# Editing an antibody Fv against a DUF3343 protein

The target is a DUF3343 domain-containing protein from Clostridium intestinale.

Target sequence: MKIAYIVVFYSNSECLQLFKILKNKEFDISMIATPCTITAGCSRAIEFTENDLDKVIEEIKSNSIRIRNVYKRVINGKSLRYVLVKI

Starting Fv, numbered sequentially along each chain: VH: EVQLVESGGGLVQPGGSLRLSCAASGFTIYNYEMHWVRQAPGKGLEWVAYIFLDFDYTSYADSVKGRFTISADTSKNTAYLQMNSLRAEDTAVYYCARTFGPVRRGGRITIPSAIAYWGQGTLVTVSS VL: DIQMTQSPSSLSASVGDRVTITCRASQSIGRALAWYQQKPGKAPKLLIYSASRLESGVPSRFSGSRSGTDFTLTISSLQPEDFATYYCQQYSVNTYTFGQGTKVEIK

Co-folded model of the target and the binder:
Amino acid sequence: MKIAYIVVFYSNSECLQLFKILKNKEFDISMIATPCTITAGCSRAIEFTENDLDKVIEEIKSNSIRIRNVYKRVINGKSLRYVLVKI
Amino acid sequence: EVQLVESGGGLVQPGGSLRLSCAASGFTIYNYEMHWVRQAPGKGLEWVAYIFLDFDYTSYADSVKGRFTISADTSKNTAYLQMNSLRAEDTAVYYCARTFGPVRRGGRITIPSAIAYWGQGTLVTVSS
Amino acid sequence: DIQMTQSPSSLSASVGDRVTITCRASQSIGRALAWYQQKPGKAPKLLIYSASRLESGVPSRFSGSRSGTDFTLTISSLQPEDFATYYCQQYSVNTYTFGQGTKVEIK
């Protein structure tokens, strides 16, 4: 997997809620620390693959989970950055 | 060694209140789901509530929502269950329990949420 | 909420018998299912988690399997210490649900 997306939240409780929903539906997801380039605080984010983007967005909307943003992780050689995904 | 010790059970009248305590040792409760599970005499297990402090999250069974409140005090490493408006059907042995907890691999976290550790329980009797 | 329907409610068996207990979820729970053993006057003990993973220290005669929303606990050769009540539990969402239990008795 070369391209990944992350969902960033306002609270860790919202992160936990979405995490359990997606795991129940057997999505291939991981919980990670939110990258420092996105936030100064200690928070959690959910990482998933490009193949699941549309389905994850659908789950967020259908379950009314409040999120802050979705980002695409872009790796160019040794540089890594996060690009906001319009949803 | 993981240990969970429940206390605070006893006899209470319907409509009354009681607070249960679960003193934990061998781990820091902040990092784990802490659960209450009850068992009425001669009956099966019923999940009641959990608190996951790291995620600022609580959850309750429908049968106790609005009447029971789960909380924790990290300085005492103790979880609590405040039970209000008690009914006869709340009569049970109340177990404190803990899950496996988070597993970290290369900056990634998975949360196996199966209950793995149990206390010995405290009896609550709600009777006139 | 997710309902867990466990069957049978009780069974009688002899030492050496193969015992099978089933649990059906009312909706998909993935593999988020555990099996517990409880003896009279004792707290429950975890046997199986993630539908089929054996907890440390649990004898290999215990096994779990999944087919869709149907889950099975199998004891391949019942031993005297296995007479107990068994519960399944889902942990796939923010609420937890136990099955009603299966009492395994000496025949």
């Amino acid at each position: 997997m070369k391209i990944a997306y992350i969902v960033v939240f306002y609270s860790n409780s919202e992160c936990l809620q979405l995490f359990k929903i997606l795991k129940n539906k057997e999505f291939d997801i991981s919980m990670i620390a939110t990258p420092c380039t996105i936030t100064a605080g200690c928070s959690r984010a959910i990482e998933f693959t490009e193949n699941d983007l549309d389905k994850v967005i659908e789950e967020i909307k259908s379950n009314s989970i409040r999120i802050r943003n979705v980002y695409k992780r872009v790796i160019n050689g040794k540089s890594l950055r996060y690009v906001l995904v319009k949803i | 060694e993981v240990q969970l010790v429940e206390s605070g059970g006893g006899l209470v009248q319907p409509g009354g209140s009681l607070r249960l305590s679960c003193a934990a040792s061998g781990f820091t409760i902040y990092n784990y789901e802490m659960h209450w599970v009850r068992q009425a005499p001669g009956k099966g297990l019923e999940w009641v509530a959990y608190i996951f402090l790291d995620f600022d999250y609580t959850s309750y069974a429908d049968s106790v929502k609005g009447r029971f409140t789960i909380s924790a005090d990290t300085s005492k490493n103790t979880a609590y269950l405040q039970m209000n408006s008690l009914r006869a059907e709340d009569t049970a042995v109340y177990y404190c329990a803990r899950t496996f907890g988070p597993v970290r691999r290369g900056g990634r976290i998975t949360i196996p949420s199966a209950i793995a550790y149990w206390g010995q329980g405290t009896l609550v009797t709600v009777s006139s | 909420d997710i309902q867990m329907t466990q069957s049978p409610s009780s069974l009688s068996a002899s030492v050496g018998d193969r015992v099978t207990i089933t649990c059906r979820a009312s909706q998909s729970i993935g593999r988020a299912l555990a099996w517990y053993q409880q003896k009279p006057g004792k707290a429950p003990k975890l046997l199986i988690y993630s539908a089929s993973r054996l907890e440390s220290g649990v004898p290999s005669r215990f096994s779990g399997s999944r087919s869709g929303t149907d889950f099975t606990l199998t004891i391949s050769s019942l031993q005297p210490e296995d007479f107990a009540t068994y519960y399944c539990q889902q942990y796939s969402v923010n609420t937890y649900t136990f099955g009603q239990g299966t009492k395994v008795e000496i025949k």

Every structure and outcome here comes from computational prediction, not from experiment.

## VH I111L and VL I29V

Problem: What happens when two isoleucines become close chemical relatives?

Solution: With VH I111L and VL I29V, predicted binding is essentially unchanged. VH residue 111 trades target M31 for F19, another hydrophobic partner, while VL residue 29 loses its backbone hydrogen bond to target N24. The starting design remains the template, the best design so far.

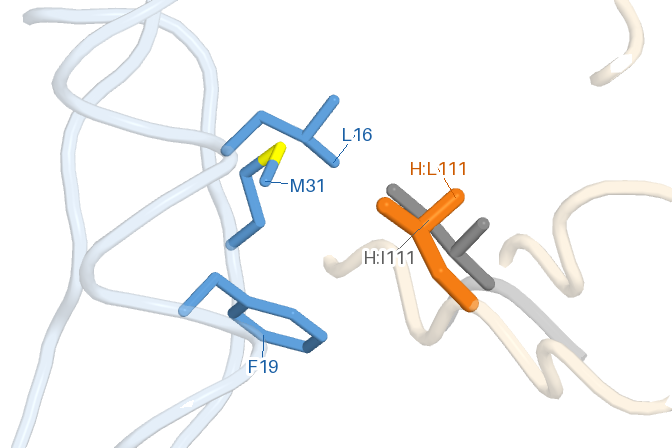
VH I111L near target L16, F19 and M31, with the old side chain gray, the new orange and the target blue. Only one of the repeated predictions is pictured each time, with dashes for its possible hydrogen bonds; the discussion ignores those that don't recur across predictions.

## VH F52V and S113Y

Problem: What if one loop loses a ring and another gains one?

Solution: VH F52V with S113Y is computed to be strongly unfavorable. In the template, VH F52 rests against target L16 and VH S113 grazes target K20. The variant cannot be placed reliably, so contacts cannot explain the drop.

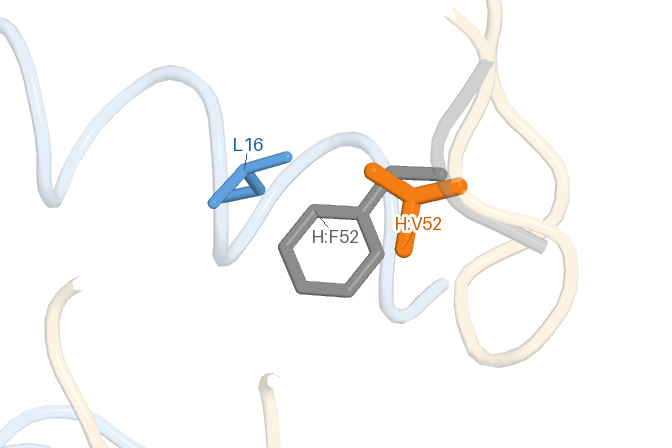
VH F52V beside target L16, with the variant laid onto the template's pose.

## VH I111A, VH S113D and VL T95Y

Problem: How do an alanine, an acid and a tyrosine fare together?

Solution: VH I111A, VH S113D and VL T95Y come out behind in the prediction. The alanine no longer reaches target M31, and the other new residues make no lasting contact. CDR-H3 gains contacts elsewhere, but VH F55 and Y57 lose some, suggesting a costly shift in pose.

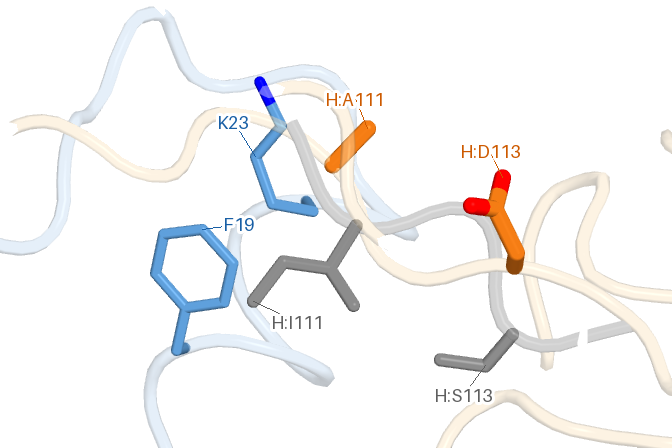
VH I111A and S113D near target F19 and K23, with the old binder laid onto the new pose.

## VH V103T

Problem: Does adding a hydroxyl to CDR-H3 matter?

Solution: VH V103T leaves predicted binding about level and is not kept. Neither side chain steadily touches the target, and new VL contacts with target N24 and E26 bring no evident benefit.

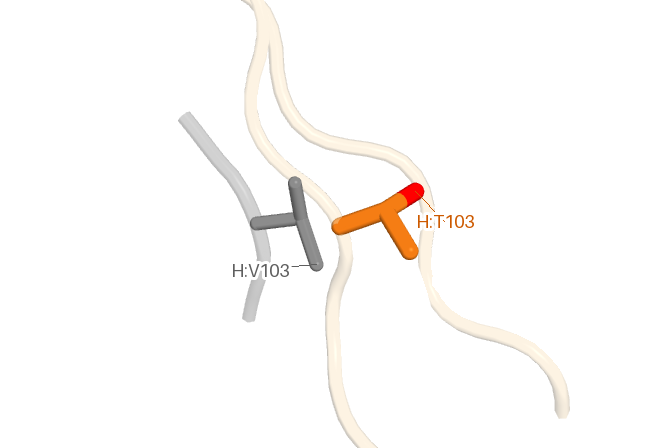
VH V103T, with no target residue close enough to draw.

## VH F55P, Y57P and G107E

Problem: What do two prolines and a glutamate do?

Solution: The VH F55P, Y57P and G107E variant is predicted to bind far worse, and its placement is uncertain. In the template, VH F55 and Y57 together cover target N12, S13, L16, Q17, M31 and R44. Prolines remove those rings and constrain the backbone, while glutamate might crowd the target strand at M31 to A33. Any of these could contribute.

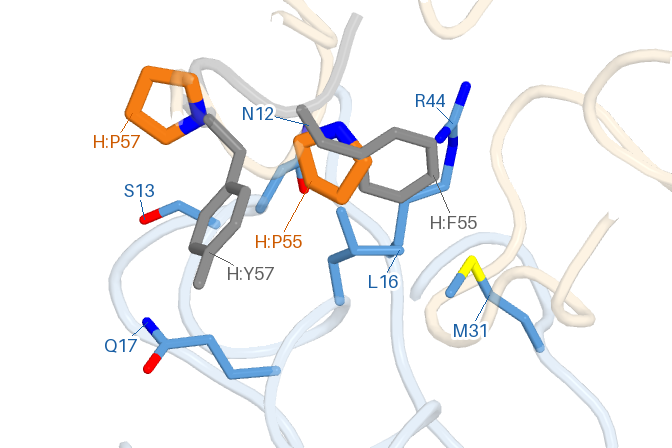
VH F55P and Y57P laid onto the template's pose, near target N12, S13, L16, Q17, M31 and R44.

## VH V103T, VL I29V and VL A32S

Problem: What do three modest edits add up to?

Solution: Predicted binding is improved by VH V103T, VL I29V and VL A32S, and this variant becomes the template. VL N94 now meets target Q17, while VL residue 29 loses its backbone hydrogen bond to target N24. The other edited residues have no stable contacts, so the cause is unclear and no single edit earns the credit.

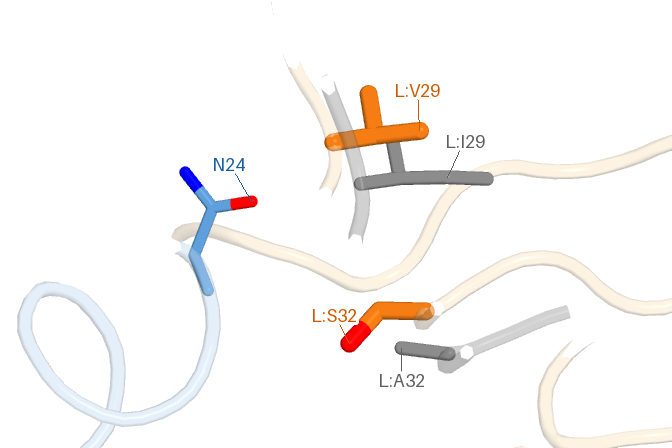
VL I29V and A32S near target N24.

## VH Y57V and VL A51T

Problem: How do two small, branched side chains fare?

Solution: VH Y57V with VL A51T is computed to be unfavorable. The tyrosine spans target S13, L16 and Q17, whereas valine reaches only S13. VL residue 51 has no regular partner either way, making lost helix coverage the likelier cause.

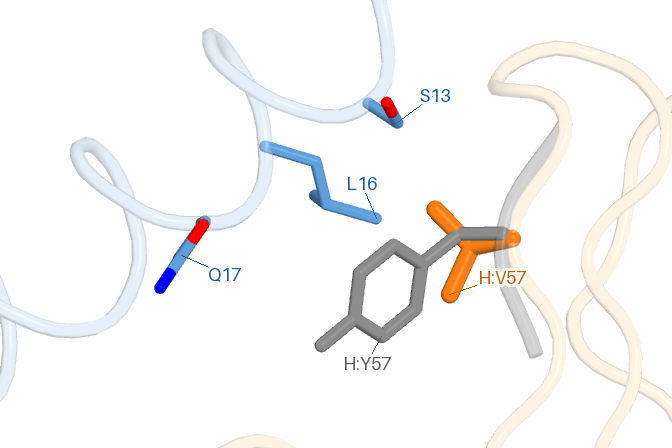
VH Y57V beside target S13, L16 and Q17.

## VL Y91Q

Problem: What if a CDR-L3 ring becomes an amide?

Solution: VL Y91Q comes out ahead in the prediction and joins the template. The glutamine only brushes target N24, but VL S32 gains a hydrogen bond to that residue, and VL V93 settles against target Q17 and K20. Contacts from VL G30, S92 and N94 disappear. The benefit probably comes from rearranged neighbors.

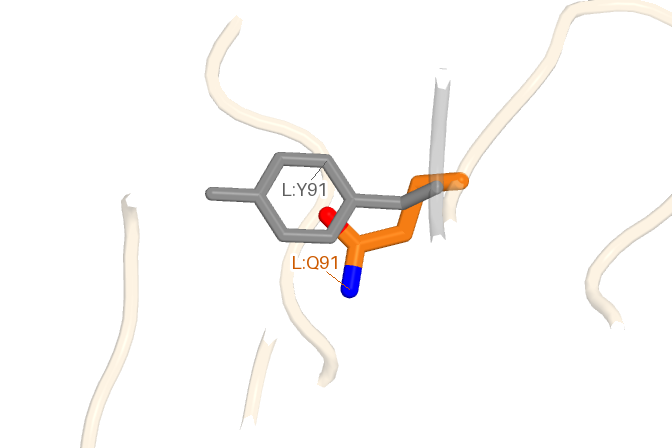
VL Y91Q, with no target residue within drawing range.

## VH D54E, VH R108D and VL V29A

Problem: What follows from a longer acid, a reversed charge and a smaller side chain?

Solution: Predicted binding is sharply reduced by VH D54E, VH R108D and VL V29A. VH E54 keeps the salt bridge to target R44, but VH D108 loses the one to target E47, which may repel it. The backbone hydrogen bond between VH I109 and target M31 also goes, as does the bond from VL Y96 to target K20.

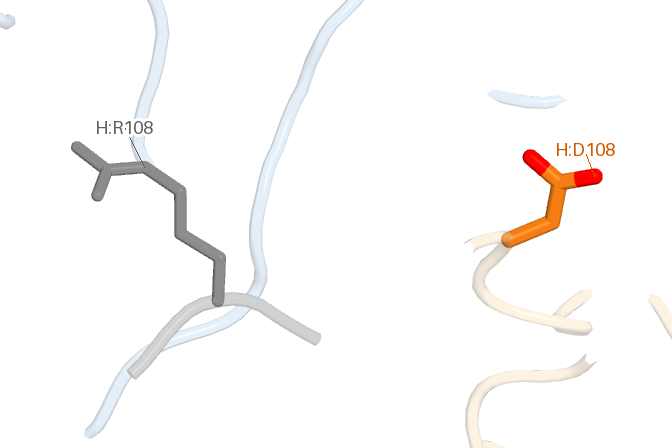
VH R108D, with the old binder laid onto the new pose and no target residue close enough to draw.

## VH I111L

Problem: Does side-chain branching matter here?

Solution: VH I111L alone is computed to be roughly neutral, and the template stands. Both isomers lie against target F19 and M31, so this patch appears to accept either shape.

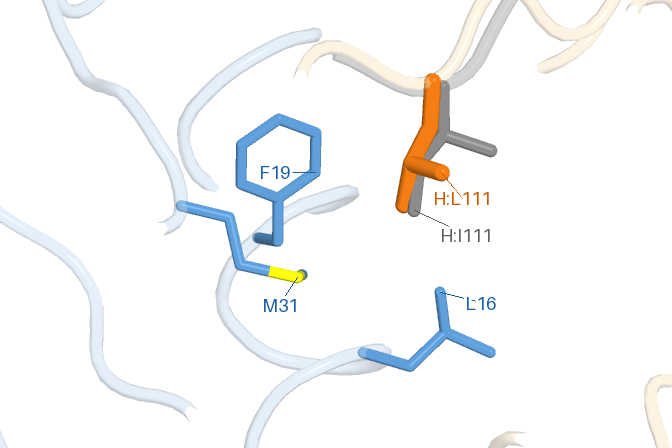
VH I111L among target L16, F19 and M31.

## VH F100H and VL Y96N

Problem: What if two aromatic residues become smaller and more polar?

Solution: VH F100H with VL Y96N is predicted to bind better, and both edits enter the template. VL residue 96 gives up its hydrogen bond to target K20, while VL Q91 gains a backbone hydrogen bond to target N24. Neither new side chain consistently touches the target, so the gain is largely unexplained.

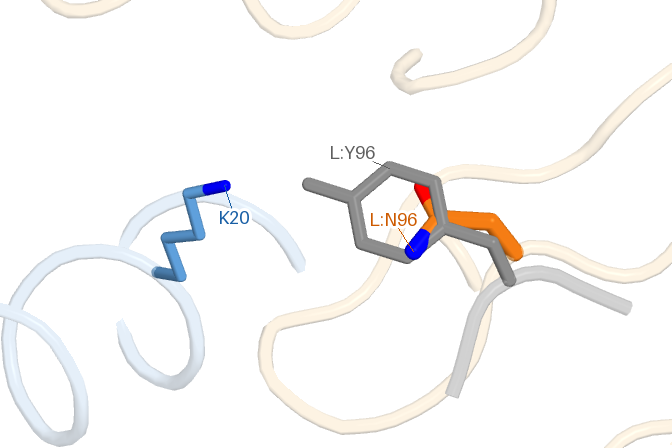
VL Y96N near target K20.

## VH Y50N, G107A and R108L

Problem: How does the Fv respond to edits across two VH loops?

Solution: VH Y50N, G107A and R108L come out far behind in the prediction. VH A107 adds a backbone hydrogen bond with target A33, but leucine cannot maintain the salt bridge to target E47. That loss may contribute, along with lost contacts at target Q17 and K20.

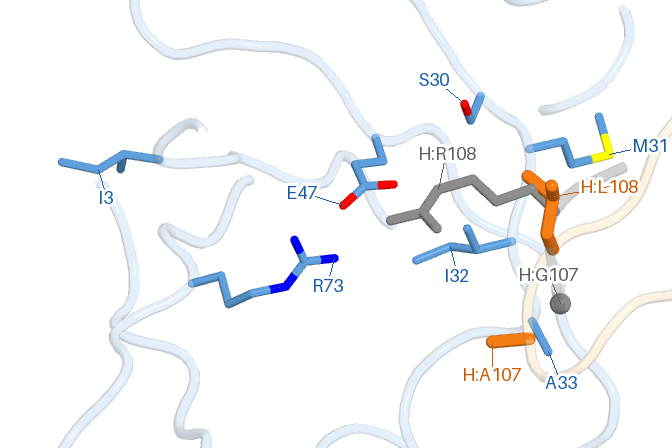
VH R108L and G107A near target S30, M31, I32, A33, E47 and R73.

## VH D54E, VH I109L and VL V29H

Problem: What do two conservative edits and a histidine bring?

Solution: Together, VH D54E, VH I109L and VL V29H reduce predicted binding. Both VH positions keep their contacts. Hydrogen bonds to target N24 pass from VL G30 and Q91 to VL H29 and R31, and VH S113 loses its bond to target K20. These exchanges reveal no clear culprit.

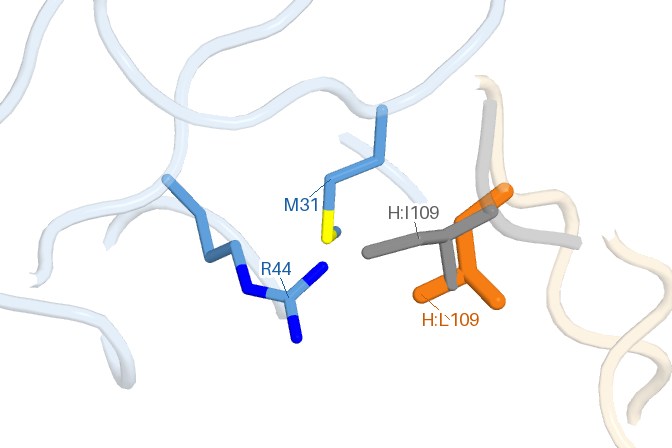
VH I109L near target M31 and R44.

## VH R108N, VH S113Y and VL S28F

Problem: What if an arginine turns neutral and two serines turn aromatic?

Solution: The VH R108N, VH S113Y and VL S28F variant is predicted to bind worse. The tyrosine leans on target K20 and K23, and the phenylalanine on target K25 and E26. This packing apparently cannot offset losing the arginine's salt bridge to target E47 and the hydrogen bond from VH S113 to target K20.

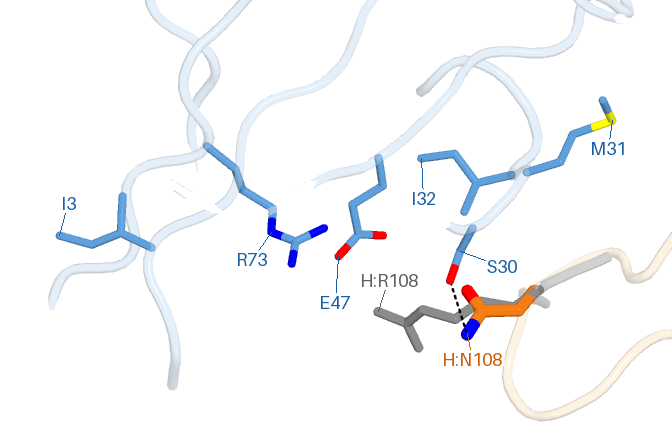
VH R108N near target S30, M31, I32, E47 and R73.

## VH I111L and I115L

Problem: What comes of two leucines in CDR-H3?

Solution: Predicted binding stays about the same with VH I111L and I115L, so neither is kept. VH L111 still covers target F19 and M31, and VH residue 115 has no steady partner before or after.

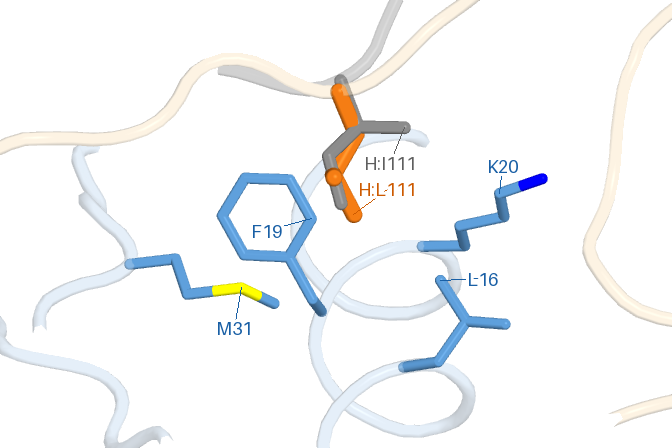
VH I111L beside target L16, F19, K20 and M31.

## VH Y57R and VL S92A

Problem: How do arginine and alanine suit the target helix?

Solution: VH Y57R with VL S92A is computed to be highly unfavorable. The arginine retains the tyrosine's partners and adds a hydrogen bond to target S13, while the alanine sits against target N24. However, VL Q91 loses its bond to target N24, and VL V93 leaves target Q17. Charge beside hydrophobic target L16 may be costly, but contacts hardly explain so large a drop.

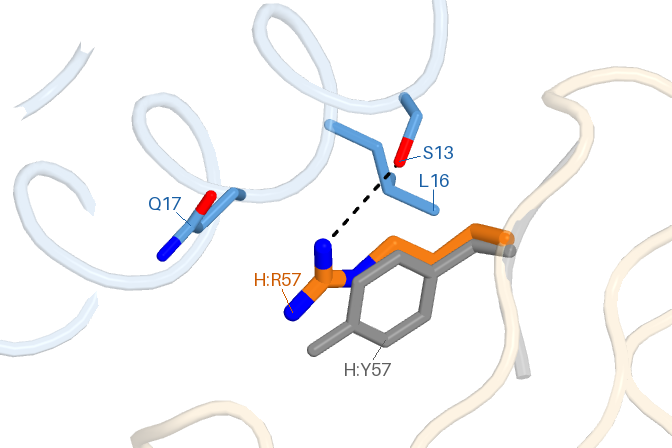
VH Y57R against target S13, L16 and Q17.

## The final design

The best design carries VH F100H and V103T with VL I29V, A32S, Y91Q and Y96N. It is predicted to bind far better than the start, with a confidently modelled interface.

Final sequences: VH: EVQLVESGGGLVQPGGSLRLSCAASGFTIYNYEMHWVRQAPGKGLEWVAYIFLDFDYTSYADSVKGRFTISADTSKNTAYLQMNSLRAEDTAVYYCARTHGPTRRGGRITIPSAIAYWGQGTLVTVSS VL: DIQMTQSPSSLSASVGDRVTITCRASQSVGRSLAWYQQKPGKAPKLLIYSASRLESGVPSRFSGSRSGTDFTLTISSLQPEDFATYYCQQQSVNTNTFGQGTKVEIK

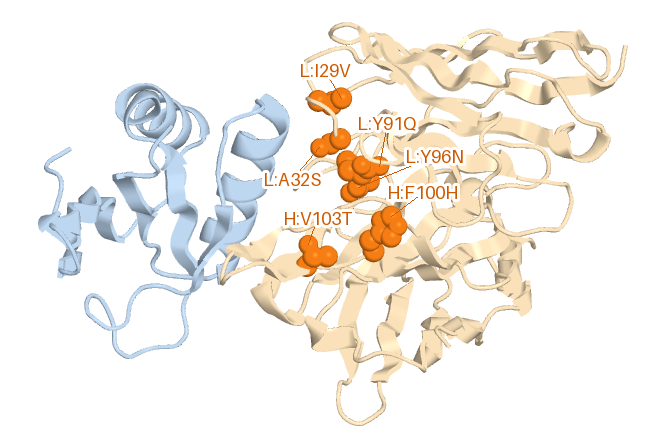
The final complex, with the target pale blue, the binder pale orange and the changed side chains as orange spheres.

## What this target wants

The predictions favor aromatic residues at VH 52, 55 and 57, covering the target helix around L16. They also favor VH I109 pairing its backbone with target M31, and isoleucine or leucine at VH 111 against target F19 and M31.

Complementary charges surround this core: VH E33, VH D54, VH R108 and VL R66 meet target K20, R44, E47 and E26, respectively. Hydrogen bonds link VH S113 to target K20, and VL G30, S32 and Q91 to target N24. The computed gains come from smaller or more polar residues outside the core.

The predictions argue against replacing the CDR-H2 rings or VH R108, shrinking VH I111, or enlarging VH S113. Every such variant falls behind, although each carries other edits, so these cautions remain inferences.